# A minibinder against an Alteromonas DUF962 protein

An arginine near the target's C-terminus, the first of an adjacent pair, lay against the starting binder's first helix. The target was a DUF962 domain-containing protein from an unclassified Alteromonas, and the site joined that charged helix to the N-terminal region. All structures and binding changes here came from computation, not from experiment.

Target sequence: MKNLEQHLSEYAKYHRDQKNIYTHYIGIPLIVFSVFCLTSKPAFYISTPVFGSLPVSAAMFVWIVGNAFYIKLDVKLGVVMTLVTGAMVYLAHPIAQLSTGEWLAVSLGIFIGGWVLQFIGHHFEGKKPAFVDDIMGLAIGPLFVLAELSFELGLRKALKEDIERRAGPIK

Starting binder (74 residues): SIIRFLRREIRFDQKDLKETQEFYVESVKLSKKKKMSPKEKKRAKKSDQKSLKQIKENKKEIKKKQKLLKKLLQ

Co-folded model of the target and the binder:
Amino acid sequence: MKNLEQHLSEYAKYHRDQKNIYTHYIGIPLIVFSVFCLTSKPAFYISTPVFGSLPVSAAMFVWIVGNAFYIKLDVKLGVVMTLVTGAMVYLAHPIAQLSTGEWLAVSLGIFIGGWVLQFIGHHFEGKKPAFVDDIMGLAIGPLFVLAELSFELGLRKALKEDIERRAGPIK
Amino acid sequence: SIIRFLRREIRFDQKDLKETQEFYVESVKLSKKKKMSPKEKKRAKKSDQKSLKQIKENKKEIKKKQKLLKKLLQ
């Protein structure tokens, strides 16, 4: 399995234009949230003493598996991803409780909107999206966004340096 | 079948190993071309050591799957 530096460097080669990166800051969270909305139909509920009835859904499975992968790559980024995507799963549940028509309209609307924004970003980049050459780009995209935000905050300088050495600076 | 699945997994792992080896070779080339501070050199060396460890682990995994495939073909 590729390590964090390899995954992020390969993805970064497709995202060096600043405008493209900015579209992904918004587009990727929208797409991730929409996927949670689409998968948040409860399979069953569990009773808890503190929180009452909690839904169990395919979204919970996706959340667990996806964040286990991120934590394996990097504990710090993976923990933050777990918290952020956990909030998304929580917020997606009410949308999954709408009527079927409303649920699909909202979920697919957000999904399409997020992808349109990303394709606009790749127009500025002048390159096709990373997932066309490697499907792992769909999984690495959210991690890349979080990593880039950490760099703007002045964190993870060694990781930023390694990525920029391989992929070049942001244009 | 299980044999077809295992053969596909070995092919994916061999491709992944090749890409990781190329990633390592590229990193060494870039380190020679770029003028780097002692801190940057230490960080690049640490990153390259991670890649070498990953290459070793990938090779071990491929050997395990190849041994299992050979056993299943008996």
């Amino acid at each position: 399995m590729k390590n964090l530096e390899q995954h992020l460097s390969e993805y970064a080669k497709y995202h060096r234009d600043q405008k493209n990166i900015y579209t992904h800051y918004i587009g990727i969270p929208l797409i991730v949230f929409s996927v949670f909305c689409l998968t948040s139909k409860p399979a069953f509920y569990i009773s808890t003493p503190v929180f009452g009835s909690l839904p169990v859904s395919a979204a919970m499975f996706v959340w667990i598996v996806g964040n286990a992968f991120y934590i394996k790559l990097d504990v710090k980024l993976g923990v933050v991803m777990t918290l952020v995507t956990g909030a998304m799963v929580y917020l997606a549940h009410p949308i999954a409780q709408l009527s079927t028509g409303e649920w699909l309209a909202v979920s697919l609307g957000i999904f399409i909107g997020g992808w349109v924004l990303q394709f606009i970003g790749h127009h500025f980049e002048g390159k096709k999206p990373a997932f066309v050459d490697d499907i792992m780009g769909l999984a690495i995209g959210p991690l890349f966004v979080l990593a880039e935000l950490s760099f703007e905050l002045g964190l993870r300088k060694a990781l930023k340096e390694d990525i920029e050495r391989r992929a070049g600076p942001i244009k | 079948s299980i044999i077809r699945f295992l053969r596909r997994e070995i092919r994916f792992d061999q491709k992944d190993l090749k890409e990781t080896q190329e990633f390592y070779v590229e990193s060494v080339k870039l380190s020679k071309k770029k003028k780097m501070s002692p801190k940057e050199k230490k960080r690049a060396k640490k990153s390259d050591q991670k890649s070498l460890k990953q290459i070793k682990e990938n090779k071990k995994e491929i050997k395990k799957k190849q041994k299992l495939l050979k056993k299943l073909l008996q």

Each mutant was made from the best design so far, the parent, and compared with it. Replacements always refer to the binder.

## D16E/E19I/K50D

D16E/E19I/K50D underperformed in silico and was dropped. In helix 1, D16 had grazed target M1 and K2, and E19 had paired with K2; in helix 2, K50 had paired with target E5. The mutant could not be placed reliably, perhaps because both salt bridges were removed and an acid now faced E5.

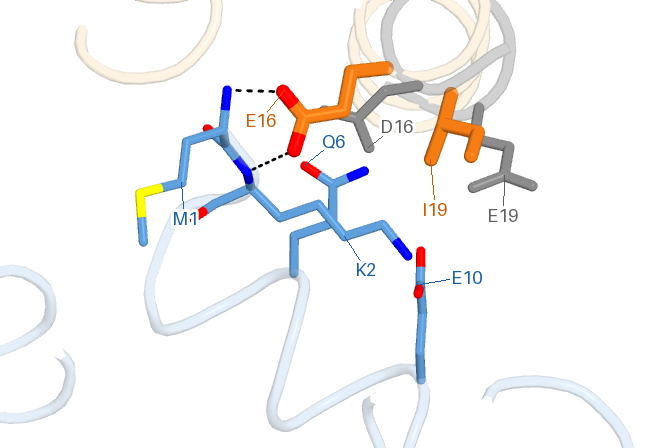
E19I and D16E with target M1, K2, Q6 and E10, showing old side chains in gray, new ones in orange and target residues in blue. These views use one predicted model apiece and draw its polar contacts as dashes; the description keeps to bonds found in a majority of the models.

## S27G/K41R

With S27G/K41R, predicted affinity increased greatly, and this mutant became the parent. In helix 1, G27 gave up serine's side-chain hydrogen bonds to target R165 and R166 but kept the backbone bond to R165. Binder A44 and D48 gained contacts with R165, including a D48 salt bridge, while S47 lost its bond to R166. Position 41 made no lasting contact either way, so glycine plausibly made room for R165, though it was not tested alone.

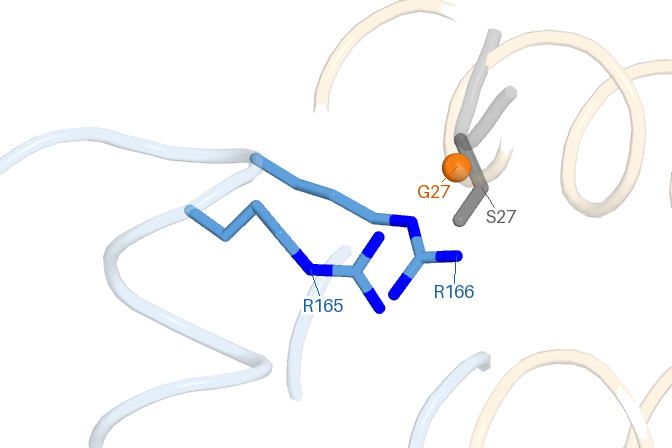
S27G with target R165 and R166.

## D16L/S31T/R43K

D16L/S31T/R43K made the modelled interaction much weaker. L16 rested more fully on target M1 and K2, and T31, in helix 1, gained a hydrogen bond to R165. In helix 2, K43 kept the salt bridge to target E161 but lost arginine's packing against K157, A158 and E161. Binder T20 also lost its bond to target Q6, so the losses may have outweighed the gains.

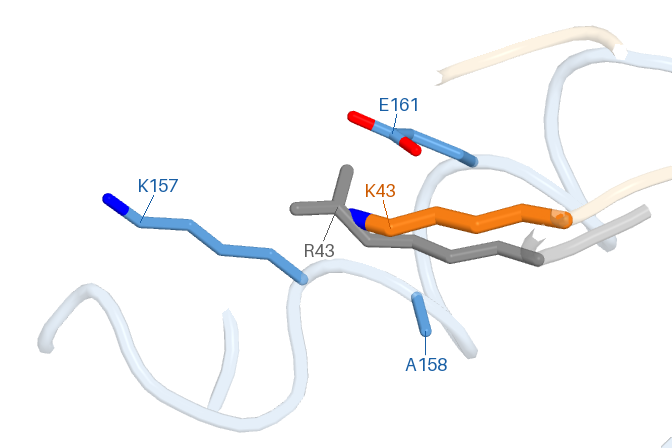
R43K with target K157, A158 and E161.

## E19R/F23I

E19R/F23I underperformed badly in silico, with no dependable binding geometry. F23, in helix 1, had nestled among target E5, Q6, S9 and R166, a space that branched isoleucine might fill less well than a flat ring. R19 also reversed the charge that had paired with target K2.

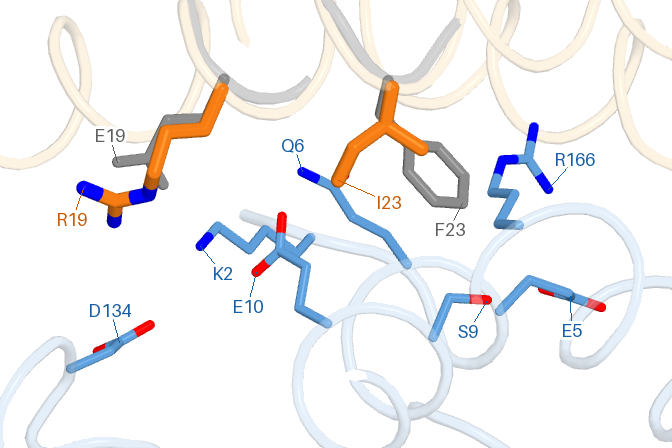
F23I and E19R laid onto the parent's pose, with target residues including K2, Q6, S9 and R166.

## M36Y/A44D/S47D

Predicted affinity decreased for M36Y/A44D/S47D. Y36, in the loop, lost methionine's light contact with target R165. In helix 2, D44 formed a salt bridge with R165, and D47 with both arginines. However, D47 traded serine's hydrogen bond to target D162 for a like-charge encounter, which may have cancelled the benefit.

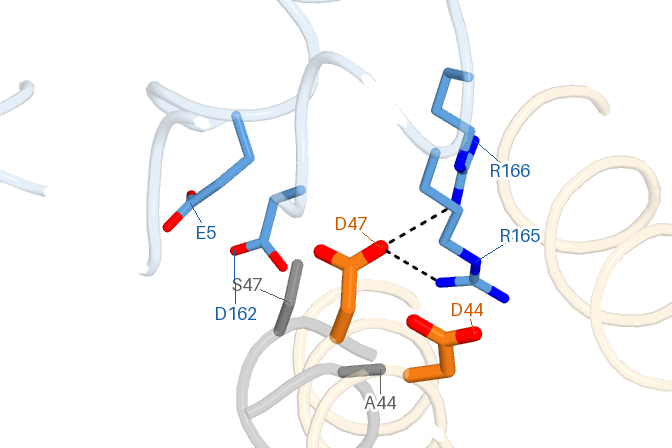
S47D and A44D with target E5, D162, R165 and R166.

## G27Q/S47K

The modelled interaction became far weaker with G27Q/S47K, and the binder's position was uncertain. Glutamine probably crowded the spot where G27 bonded to target R165. Lysine replaced the small partner of target D162 with a long cation close to both arginines.

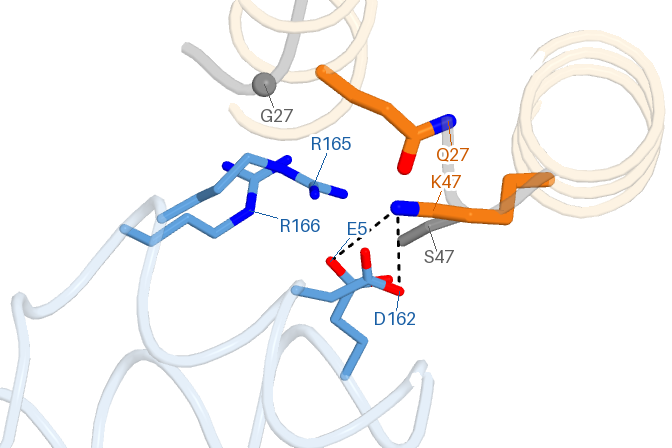
S47K and G27Q with target E5, D162, R165 and R166.

## K50R/S51T/Q54N

K50R/S51T/Q54N outperformed the parent in silico and replaced it. All three positions lay in helix 2. R50 kept the salt bridge to target E5, T51 still only brushed N3, and N54 kept the bond to the M1 backbone while losing glutamine's packing there. These similar contacts did not explain the gain.

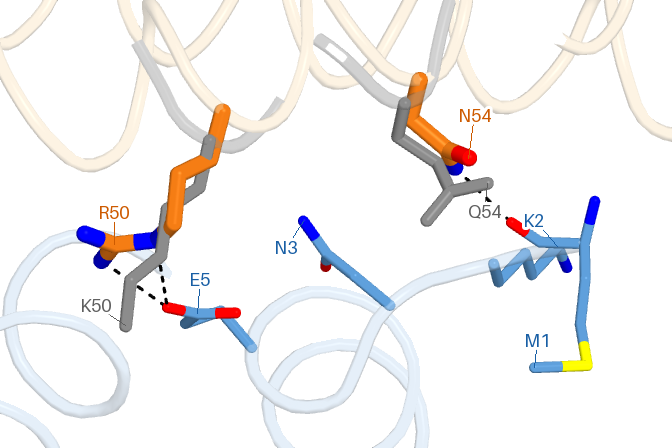
Q54N and K50R with target M1, K2, N3 and E5.

## A44Q/T51L

A44Q/T51L lowered predicted affinity. Q44 lay against target R165 as alanine had, while L51 skimmed Q6 and R166 as well as N3. The extra bulk brought no new polar bond, but the cause of the decline was unclear.

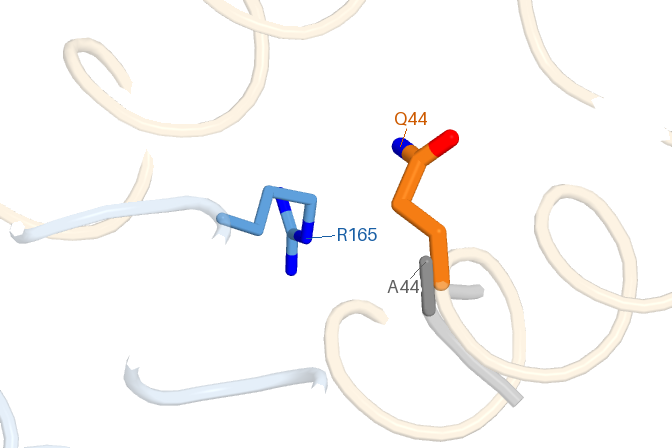
A44Q with target R165.

## F23L/E26D/A44E

For F23L/E26D/A44E, predicted affinity fell sharply, and no trustworthy complex emerged. Leucine removed the ring beside target Q6, S9 and R166. Aspartate shortened the helix 1 acid that had bridged target K13 and R166, and glutamate added bulk against R165. Any of these could have contributed.

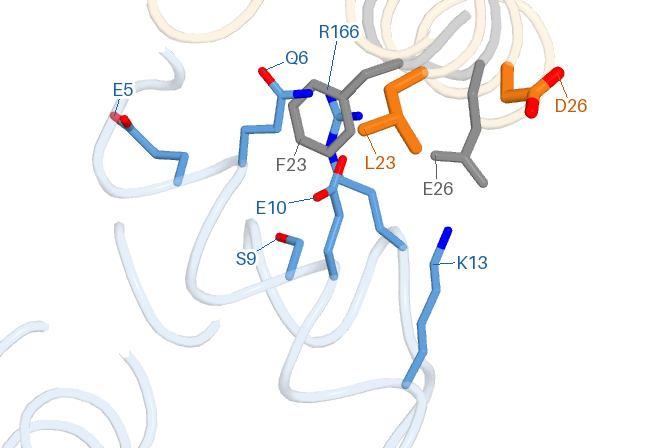
F23L and E26D laid onto the parent's pose, with target residues including Q6, S9, K13 and R166.

## L30M/A44S/N54S

L30M/A44S/N54S left the modelled interaction about as strong as before, so the parent stayed. M30, in helix 1, covered both target arginines as leucine had. S44 loosened its contact with R165, and S54 exchanged the M1 bond for contact with N3. Binder E26 and G27 lost bonds, possibly offset by new contacts from R43 and S47.

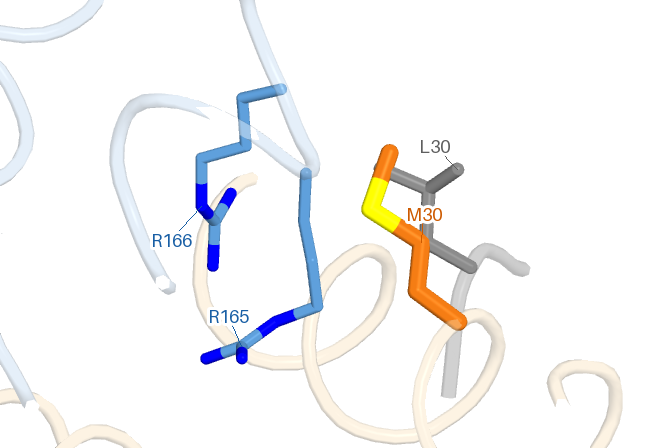
L30M with target R165 and R166.

## D16S/L30V

Predicted affinity was essentially unchanged by D16S/L30V, which was not kept. S16 remained marginal, grazing only target K2. The shorter V30 no longer reached R166 but still touched R165, suggesting some latitude in hydrophobic size here.

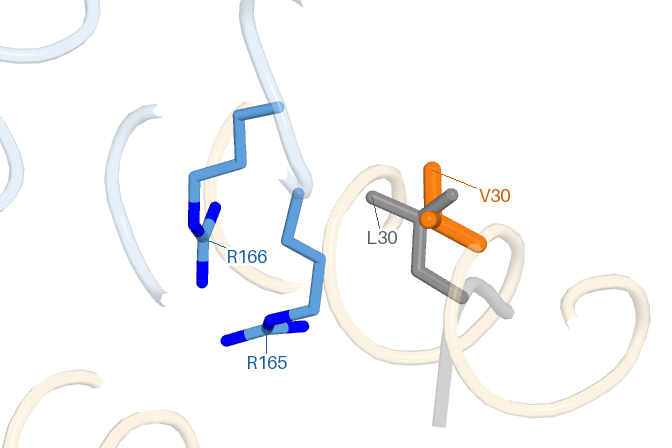
L30V with target R165 and R166.

## F23W/D48G/T51R

F23W/D48G/T51R heavily underperformed in silico and could not be positioned with confidence. Tryptophan may have overfilled the space around F23. Glycine removed D48's salt bridges to target R165 and R166 and could have destabilized helix 2, while R51 added a long cation near target N3.

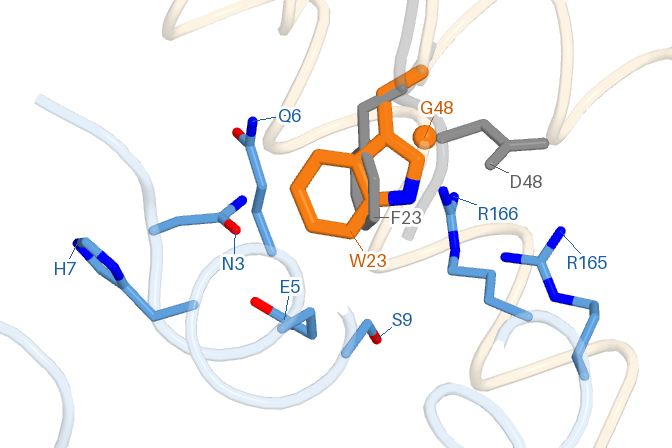
F23W and D48G laid onto the parent's pose, with target residues including Q6, S9, R165 and R166.

## R43H/D48E

R43H/D48E weakened the modelled interaction greatly. H43 still touched target A158 but lost the E161 salt bridge. E48, despite keeping its charge, no longer engaged either arginine. Binder G27, A44 and S47 also lost contacts, suggesting that the arrangement around target R165 had come apart.

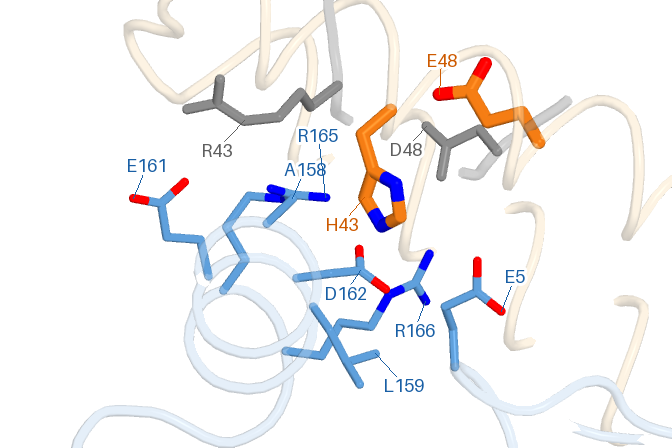
R43H and D48E with target residues including A158, E161, R165 and R166.

## I2P/K29A/R43D

Predicted affinity increased with I2P/K29A/R43D, which became the parent. Positions 2 and 29, in helix 1, had no persistent target contact before or after. D43 gave up the A158 contact and E161 salt bridge, leaving like charges close together, while binder K34 gained a hydrogen bond to the R165 backbone. That bond, or reduced positive charge near the target's arginines, may have helped. The E161 salt bridge was evidently dispensable here.

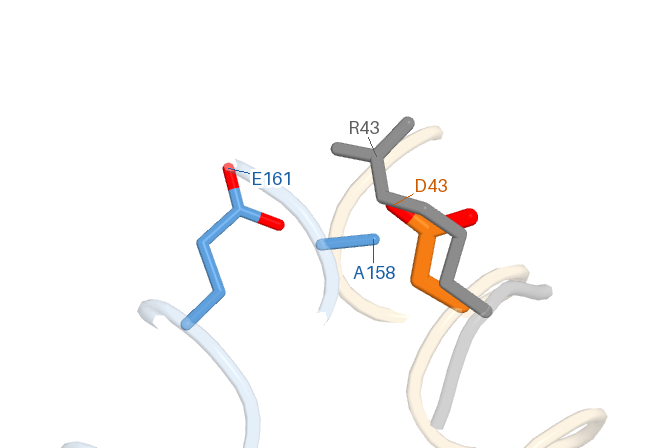
R43D with target A158 and E161.

## S31E/N58W

S31E/N58W brought a large decrease in predicted affinity. E31 lost serine's hydrogen bond to target R165, and binder G27 and L30 also lost contact with that arginine. W58, in helix 2, lay against target M1 but gave up asparagine's bond to its backbone. New contacts from F23, E26 and S47 apparently did not compensate.

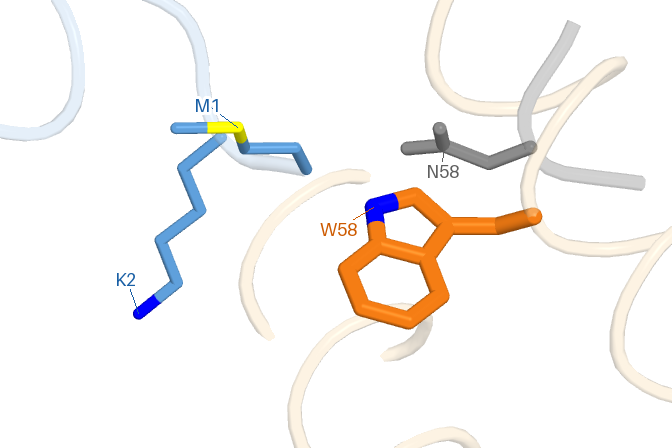
N58W with target M1 and K2.

## The final design

The best design carried I2P/S27G/K29A/K41R/R43D/K50R/S51T/Q54N. It far outperformed the start in silico, with a confidently modelled interface.

Final sequence: SPIRFLRREIRFDQKDLKETQEFYVEGVALSKKKKMSPKERKDAKKSDQRTLKNIKENKKEIKKKQKLLKKLLQ

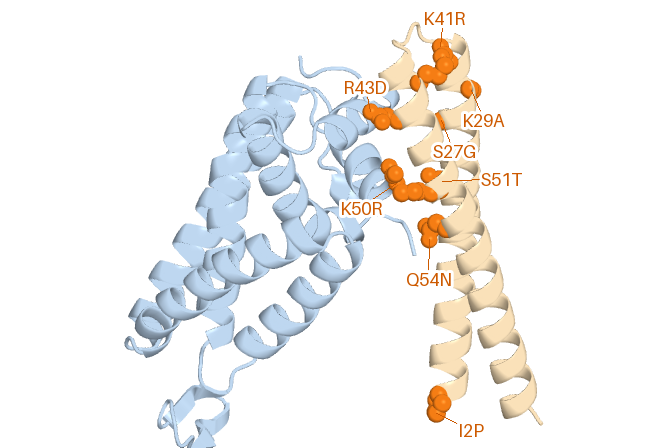
The final complex, with the target in pale blue, the binder in pale orange and side chains differing from the start as orange spheres.

## What the target wants

The predictions favored enclosing target R165 with both helices and the loop: glycine at binder position 27, a hydrophobic residue at 30, small residues at 31 and 44, and K34 and M36 alongside. They also favored aspartate at 48 to pair with R165 and R166, and serine at 47 to bond with target D162.

Elsewhere, the preferred designs kept F23 against target Q6, S9 and R166, and E26 bridging K13 and R166. At the target's N-terminal end, binder E19 paired with K2, T20 bonded to Q6, a cation at 50 met E5, and asparagines at 54 and 58 bonded to the M1 backbone. Positions 16, 30 and 54 appeared to tolerate some variation.

Because replacements came in groups, the cautions remain inferences. The predictions disfavored replacing F23 or D48, enlarging positions 27 or 44, charging position 47, and removing the charge pairs at 19 and 50. Extra salt bridges alone did not ensure higher predicted affinity.